Side-chain swaps in a nanobody against ribosomal protein S19e

The target is 30S ribosomal protein S19e: MFKIMDNKVYGIPKATILKKLKRRGKWGGAHTSLNKLTSGIPKHLRGKAKDITKDLIREGLLLSKPTSYGLEVSLNPKRRKEIDEIIHEYLSKE

The starting nanobody, numbered sequentially along its chain: DVQLQESGGGLVQAGGSLRLSCAASGSSEVLRYAGWWRQAPGKEREFVARILSGRSTYLADSVKGRFTISIDSAENTLALQMNRLKPEDTAVYYCFAEYDGNYWGQGTQVTVSS

Every structure and binding outcome here comes from computation, not from experiment.

1. What is the expected effect on binding of the nanobody swaps Y58R and D100E? Prediction: Diminished binding. In CDR2, binder Y58 rests against target K81 and E82 and hydrogen-bonds to E85, while D100 in CDR3 has no steady partner. The candidate cannot be placed reliably on the target, perhaps because the aromatic ring is gone. The starting design remains the running best.

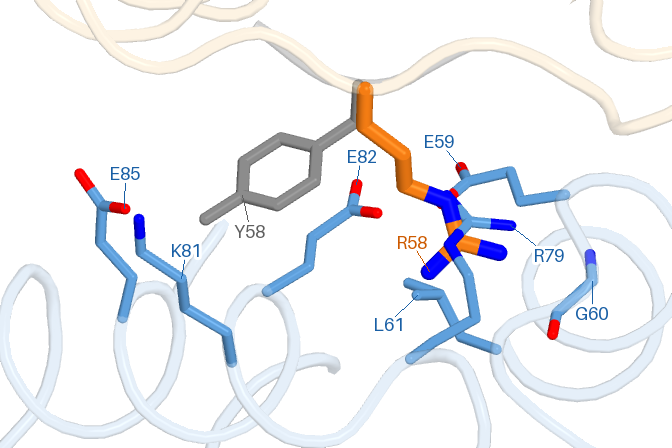
Y58R overlaid on the earlier pose near target K81, E82 and E85, with the old side chain gray, the new one orange and target residues blue. Here and below, any dashes link polar atoms that lie close in one sampled model; some don't hold up in repeat predictions, and the text doesn't count them.

2. Would Y58D with Y99W hurt how this binder sticks to the target? Prediction: Yes, it should hurt. No dependable pose emerges. Aspartate would replace the binder's Y58 ring with a negative charge beside target E82 and E85, though enlarging binder Y99, which has no steady contact, may also matter.

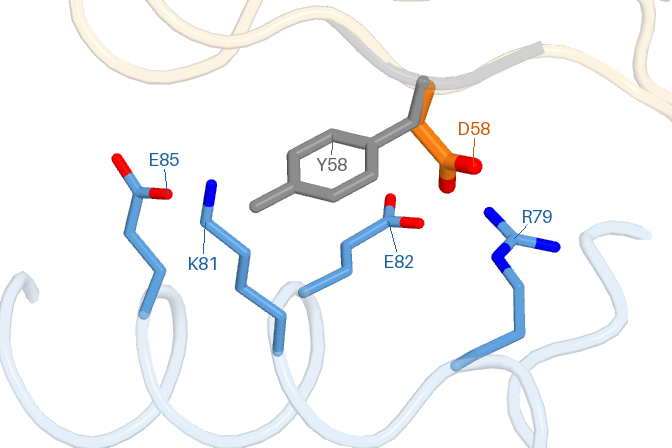
Y58D overlaid on the earlier pose near target R79, K81, E82 and E85.

3. Is binding increased, decreased or unchanged by S53F and S56D? Prediction: Decreased. These CDR2 serines hydrogen-bond to a target helix, S53 to E89 and S56 to E85. The new contacts are uncertain, but phenylalanine has no hydroxyl to donate, and aspartate could repel the glutamates.

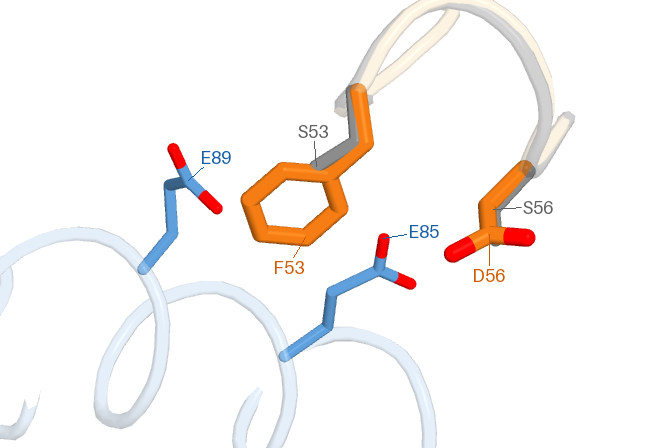
S53F and S56D overlaid on the earlier pose beside target E85 and E89.

4. What happens to binding with S56Y and D100Y? Prediction: It gets weaker. Large rings replace binder S56, which bonds to target E85, and the unengaged D100. Either could crowd the interface, but without a trustworthy pose the cause stays open.

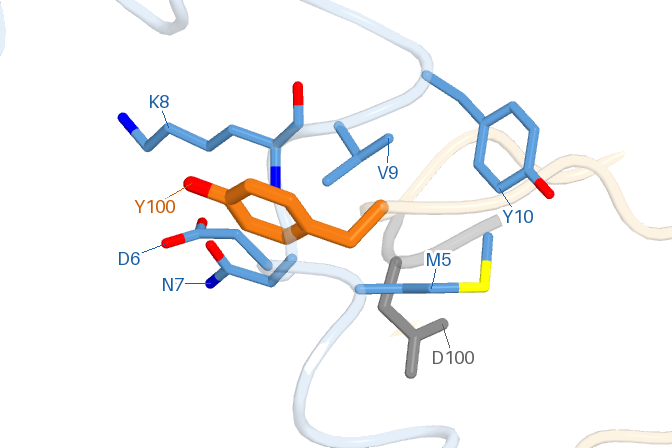
D100Y overlaid on the earlier pose along target residues M5 to Y10.

5. Does binding get worse or better with S53R and S56L? Prediction: Worse, most likely. The candidate finds no convincing fit. Arginine might seem suited to target E89, but both serine hydroxyls that bond to the helix are removed, and their replacements may be too bulky.

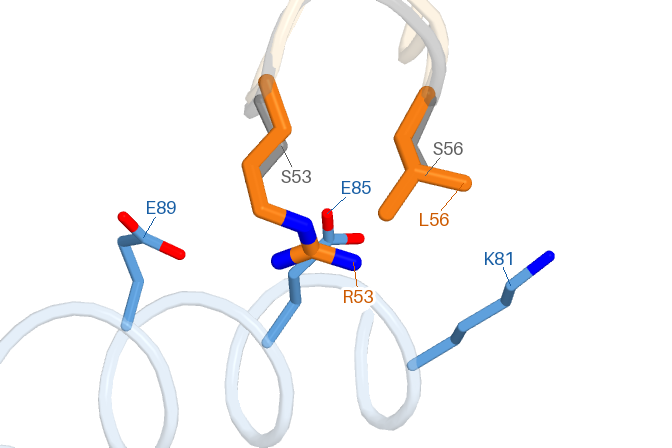
S53R and S56L overlaid on the earlier pose near target K81, E85 and E89.

6. What effect should G101A and N102T have on binding? Prediction: Enhanced binding. In CDR3, A101 lacks a steady partner, as glycine did, and T102 lies against target Y10, as asparagine did. The pose shifts, and binder S53 now touches target E89 without a hydrogen bond. These contacts do not explain the gain. Both swaps enter the running best.

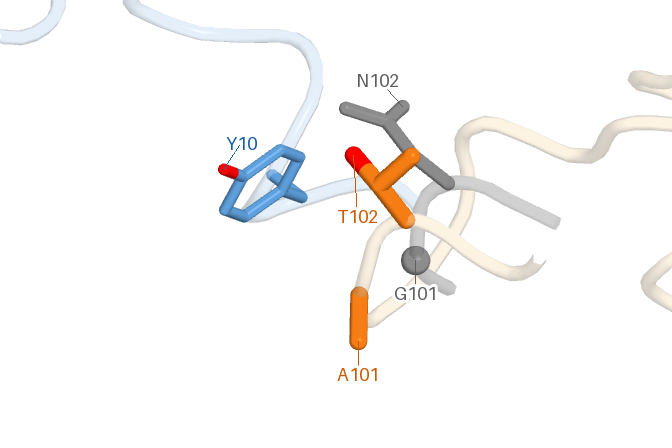
N102T and G101A with target Y10.

7. Would Y33M with E98Y hurt binding? Prediction: Yes, it is expected to. Y33 in CDR1 only grazes target K8, E89 and Y90, whereas binder E98 forms a salt bridge with target K14 and a backbone hydrogen bond to Y90. The candidate has no reliable placement. Losing the charge at 98 is a plausible cause, although the swaps are not tested separately.

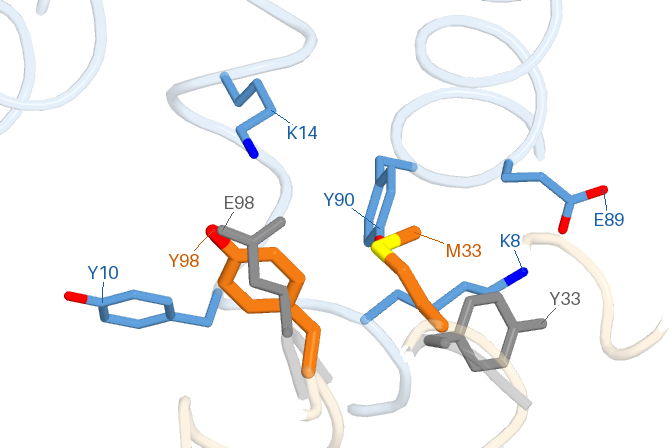
E98Y and Y33M overlaid on the earlier pose near target K8, K14, E89 and Y90.

8. Do Y33L and T102S leave binding increased, decreased or unchanged? Prediction: Essentially unchanged. Binder L33 settles against target I86, and S102 trades packing against target Y10 for a backbone-to-backbone hydrogen bond with V9. In the shifted pose, binder S53 regains its bond to target E89 while binder E98 loses its bond to target Y90. Gains and losses may cancel, and neither swap is kept.

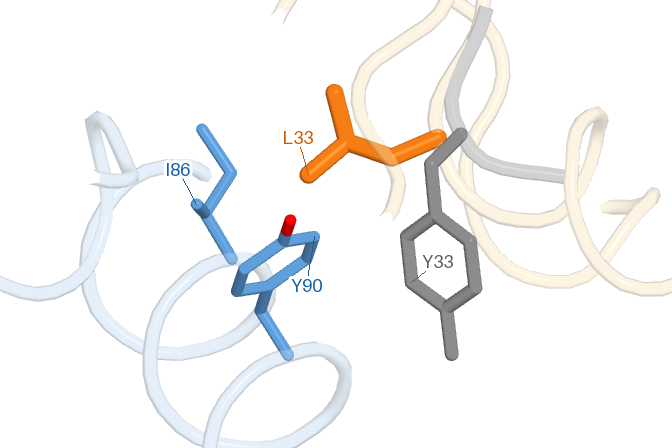
Y33L near target I86 and Y90, with the old binder overlaid on the new pose.

9. What happens if we go with Y99F and A101N? Prediction: Binding stays roughly the same. Binder Y99 leans on target K8, whereas F99 only brushes V9, and binder position 101 still has no steady partner. The K8 contact therefore seems dispensable. The running best stands.

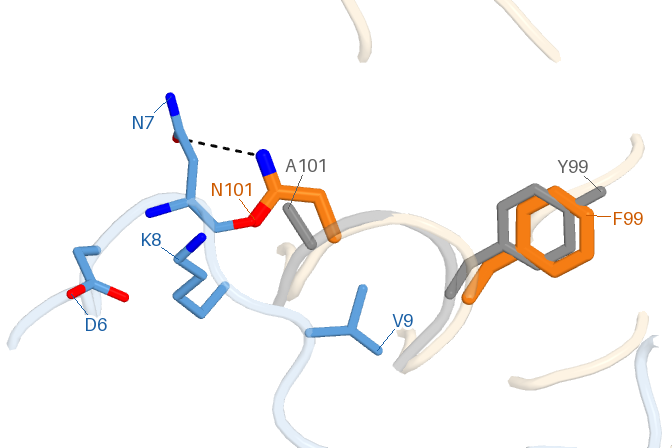
Y99F and A101N near target D6 to V9, with the old binder overlaid on the new pose.

10. Is binding worse or better with Y99F and D100R? Prediction: Most likely neither. As the pose moves, the binder's ring at 99 leaves target K8 and skims E89 and Y90. Binder R100 loses the faint contact that D100 makes with target K8 and V9. Reversing a charge so loosely engaged appears to matter little, and the pair is not kept.

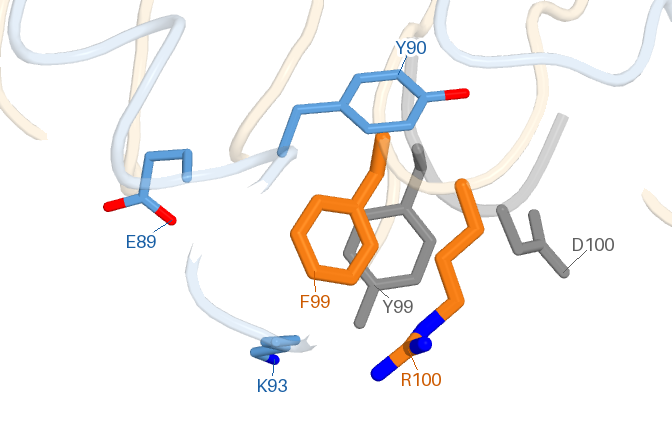
Y99F and D100R near target E89, Y90 and K93, with the old binder overlaid on the new pose.

11. What is the expected effect of Y33F and Y99F? Prediction: No real effect on binding. Binder F33 goes from a glancing contact to packing against target E89, while F99 gives up target K8 and just reaches Y90. The shifted pose restores the bond from binder S53 to target E89 and brings binder A101 against target N7. Neither hydroxyl seems essential, but the running best stays.

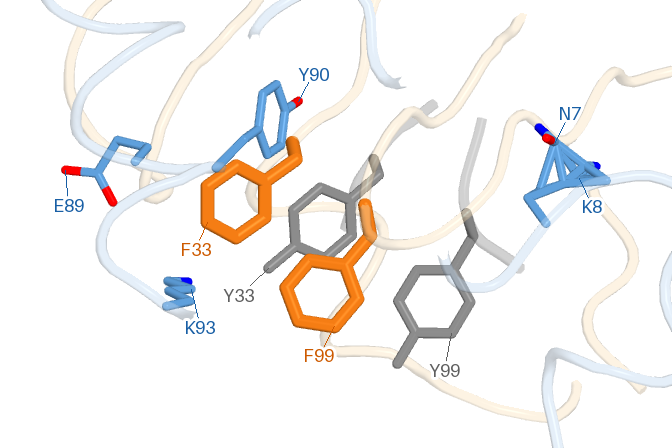
Y33F and Y99F with target N7, K8, E89 and Y90.

12. Would R50H with A101V weaken the binder's hold? Prediction: Yes, it should. R50 in CDR2 forms salt bridges with target E59 and E82, despite the nearby positive K14, while binder A101 has no steady partner. No reliable pose results. Histidine, shorter and mostly neutral, probably cannot bridge both glutamates, though valine may contribute too.

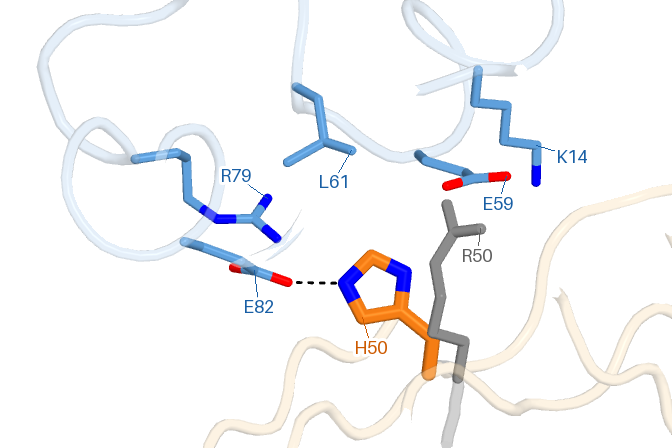
R50H among target K14, E59, L61, R79 and E82.

13. Is binding increased, decreased or unchanged with Y99W and D100L? Prediction: Decreased. Binder Y99 rests on target K8, and D100 lightly touches target K8 and V9. Where their replacements sit is unclear. Both candidates carrying W99 fare worse, which hints that tryptophan is too large here, although each has a second swap.

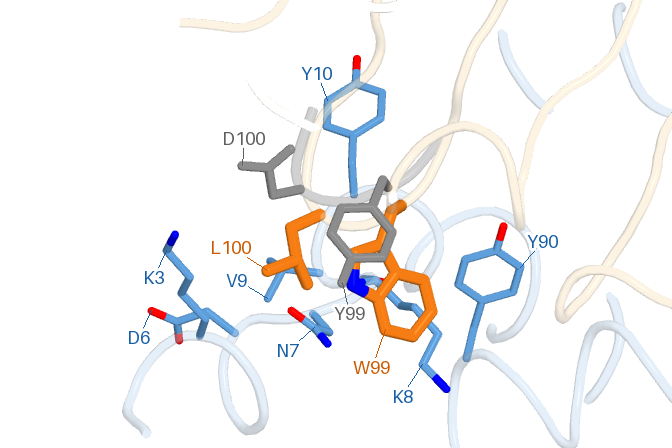
Y99W and D100L overlaid on the earlier pose near target N7, K8, V9 and Y90.

14. What happens to binding with Y58Q and Y99F? Prediction: It gets much weaker. Binder Y58 lies across target E82 and E85 and hydrogen-bonds to E85, while binder Y99 contacts target K8. The candidate yields no credible pose. Because Y99F is tolerated in three other pairings, losing the ring at 58 is the likelier cause.

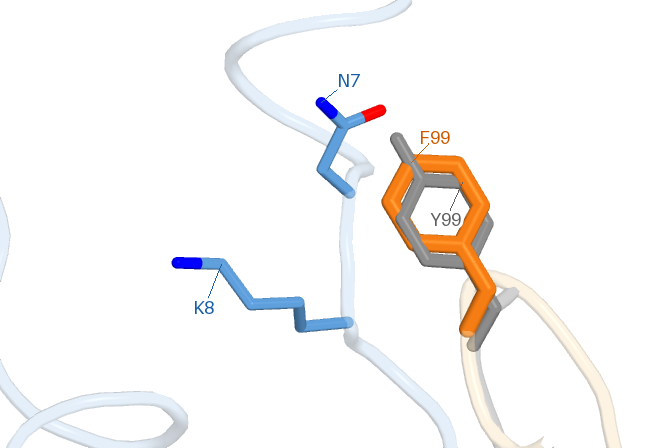
Y99F overlaid on the earlier pose beside target N7 and K8.

15. Does binding get worse or better with Y33R and D100T? Prediction: Much better, most likely. Two marginal binder positions become engaged: R33 lies against target E89 and Y90 and forms a salt bridge with E89, and T100 bonds backbone to backbone with target N7. Arginine's reach and charge plausibly suit the acidic helix, but the credit belongs to the pair. The shifted pose also brings binder R45 against target R58 and binder Y94 against target F2. Binder S53 regains its bond to target E89, while binder E98 loses its backbone bond to target Y90. This becomes the running best.

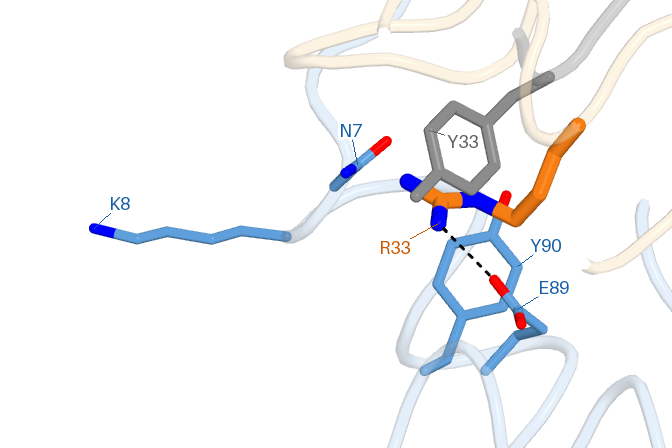
Y33R with target N7, K8, E89 and Y90.

16. What effect should S56N and T102V have? Prediction: Diminished binding. Binder N56 keeps serine's hydrogen bond to target E85 and adds packing there. Binder V102 rests on target Y10 but lacks the backbone bond that T102 makes with target M5, and binder A101 leaves target D6. The lost contacts suggest that the trouble lies in CDR3. Neither swap is carried forward from this candidate.

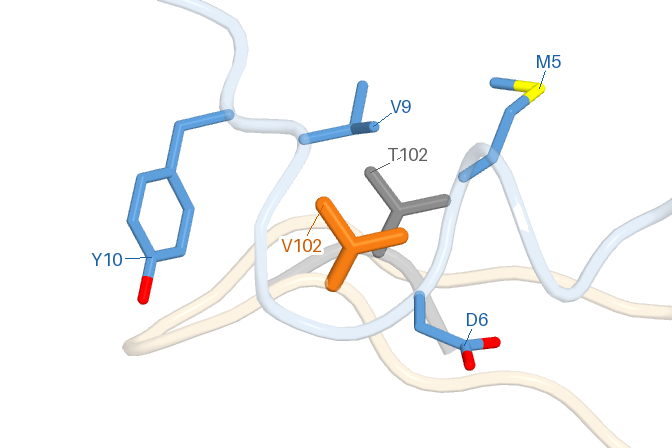
T102V with target M5, D6, V9 and Y10.

17. Would S53N with S56N hurt binding? Prediction: No, it should help a great deal. Binder N53 only grazes target E85 and E89, where serine hydrogen-bonds to both, while N56 keeps the bond to E85 and adds packing. The pose shifts, and binder E98 exchanges its salt bridge with target K14 for contact with V9 and hydrogen bonds to the backbone of Y10 and G11. Binder Y94 leaves target F2, and binder Y99 loses its backbone bond to target N7. The gain may come from this reseating more than from any single bond. Both swaps are kept.

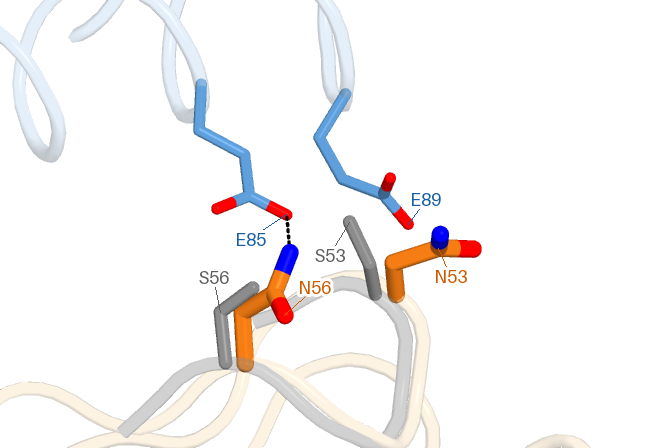
S53N and S56N beside target E85 and E89.

The best design overall carries Y33R, S53N, S56N, D100T, G101A and N102T, and is predicted to bind far better than the start: DVQLQESGGGLVQAGGSLRLSCAASGSSEVLRRAGWWRQAPGKEREFVARILNGRNTYLADSVKGRFTISIDSAENTLALQMNRLKPEDTAVYYCFAEYTATYWGQGTQVTVSS

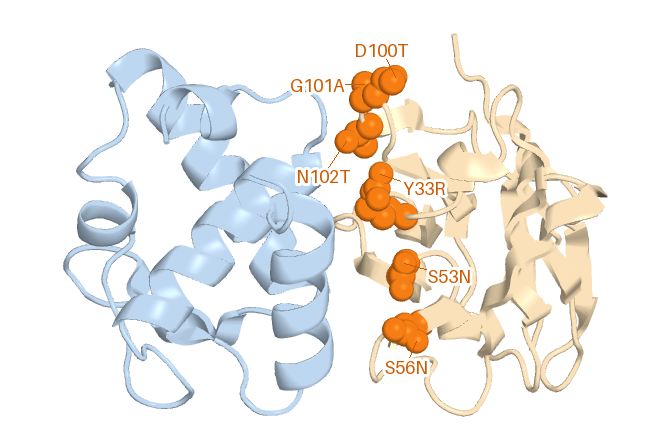
The final complex, with the target pale blue, the binder pale orange and side chains that differ from the start as orange spheres.

The predictions favor a binder that meets the target's acidic helices with positive charge. Binder R32 and R33 pair with target E89, binder R50 with target E59 and E82, and binder R45 with target D55. In return, binder E44 and D61 pair with target R58 and R79, respectively. Packing comes from framework W37 and F47 around target E59, binder L52 against target E85 and I86, and binder Y58 across target E82 and E85.

They also favor modest polar side chains at binder positions 53 and 56, with the asparagine pair doing best. In CDR3, the preferred combination is E98, T100, A101 and T102, a loop that engages target K8 to G11 partly through backbone atoms. The swaps to avoid, each seen only alongside another, are those that replace binder R50, Y58 or E98, add large side chains at 53 or 56, or put aspartate at 56, tryptophan at 99 or valine at 102.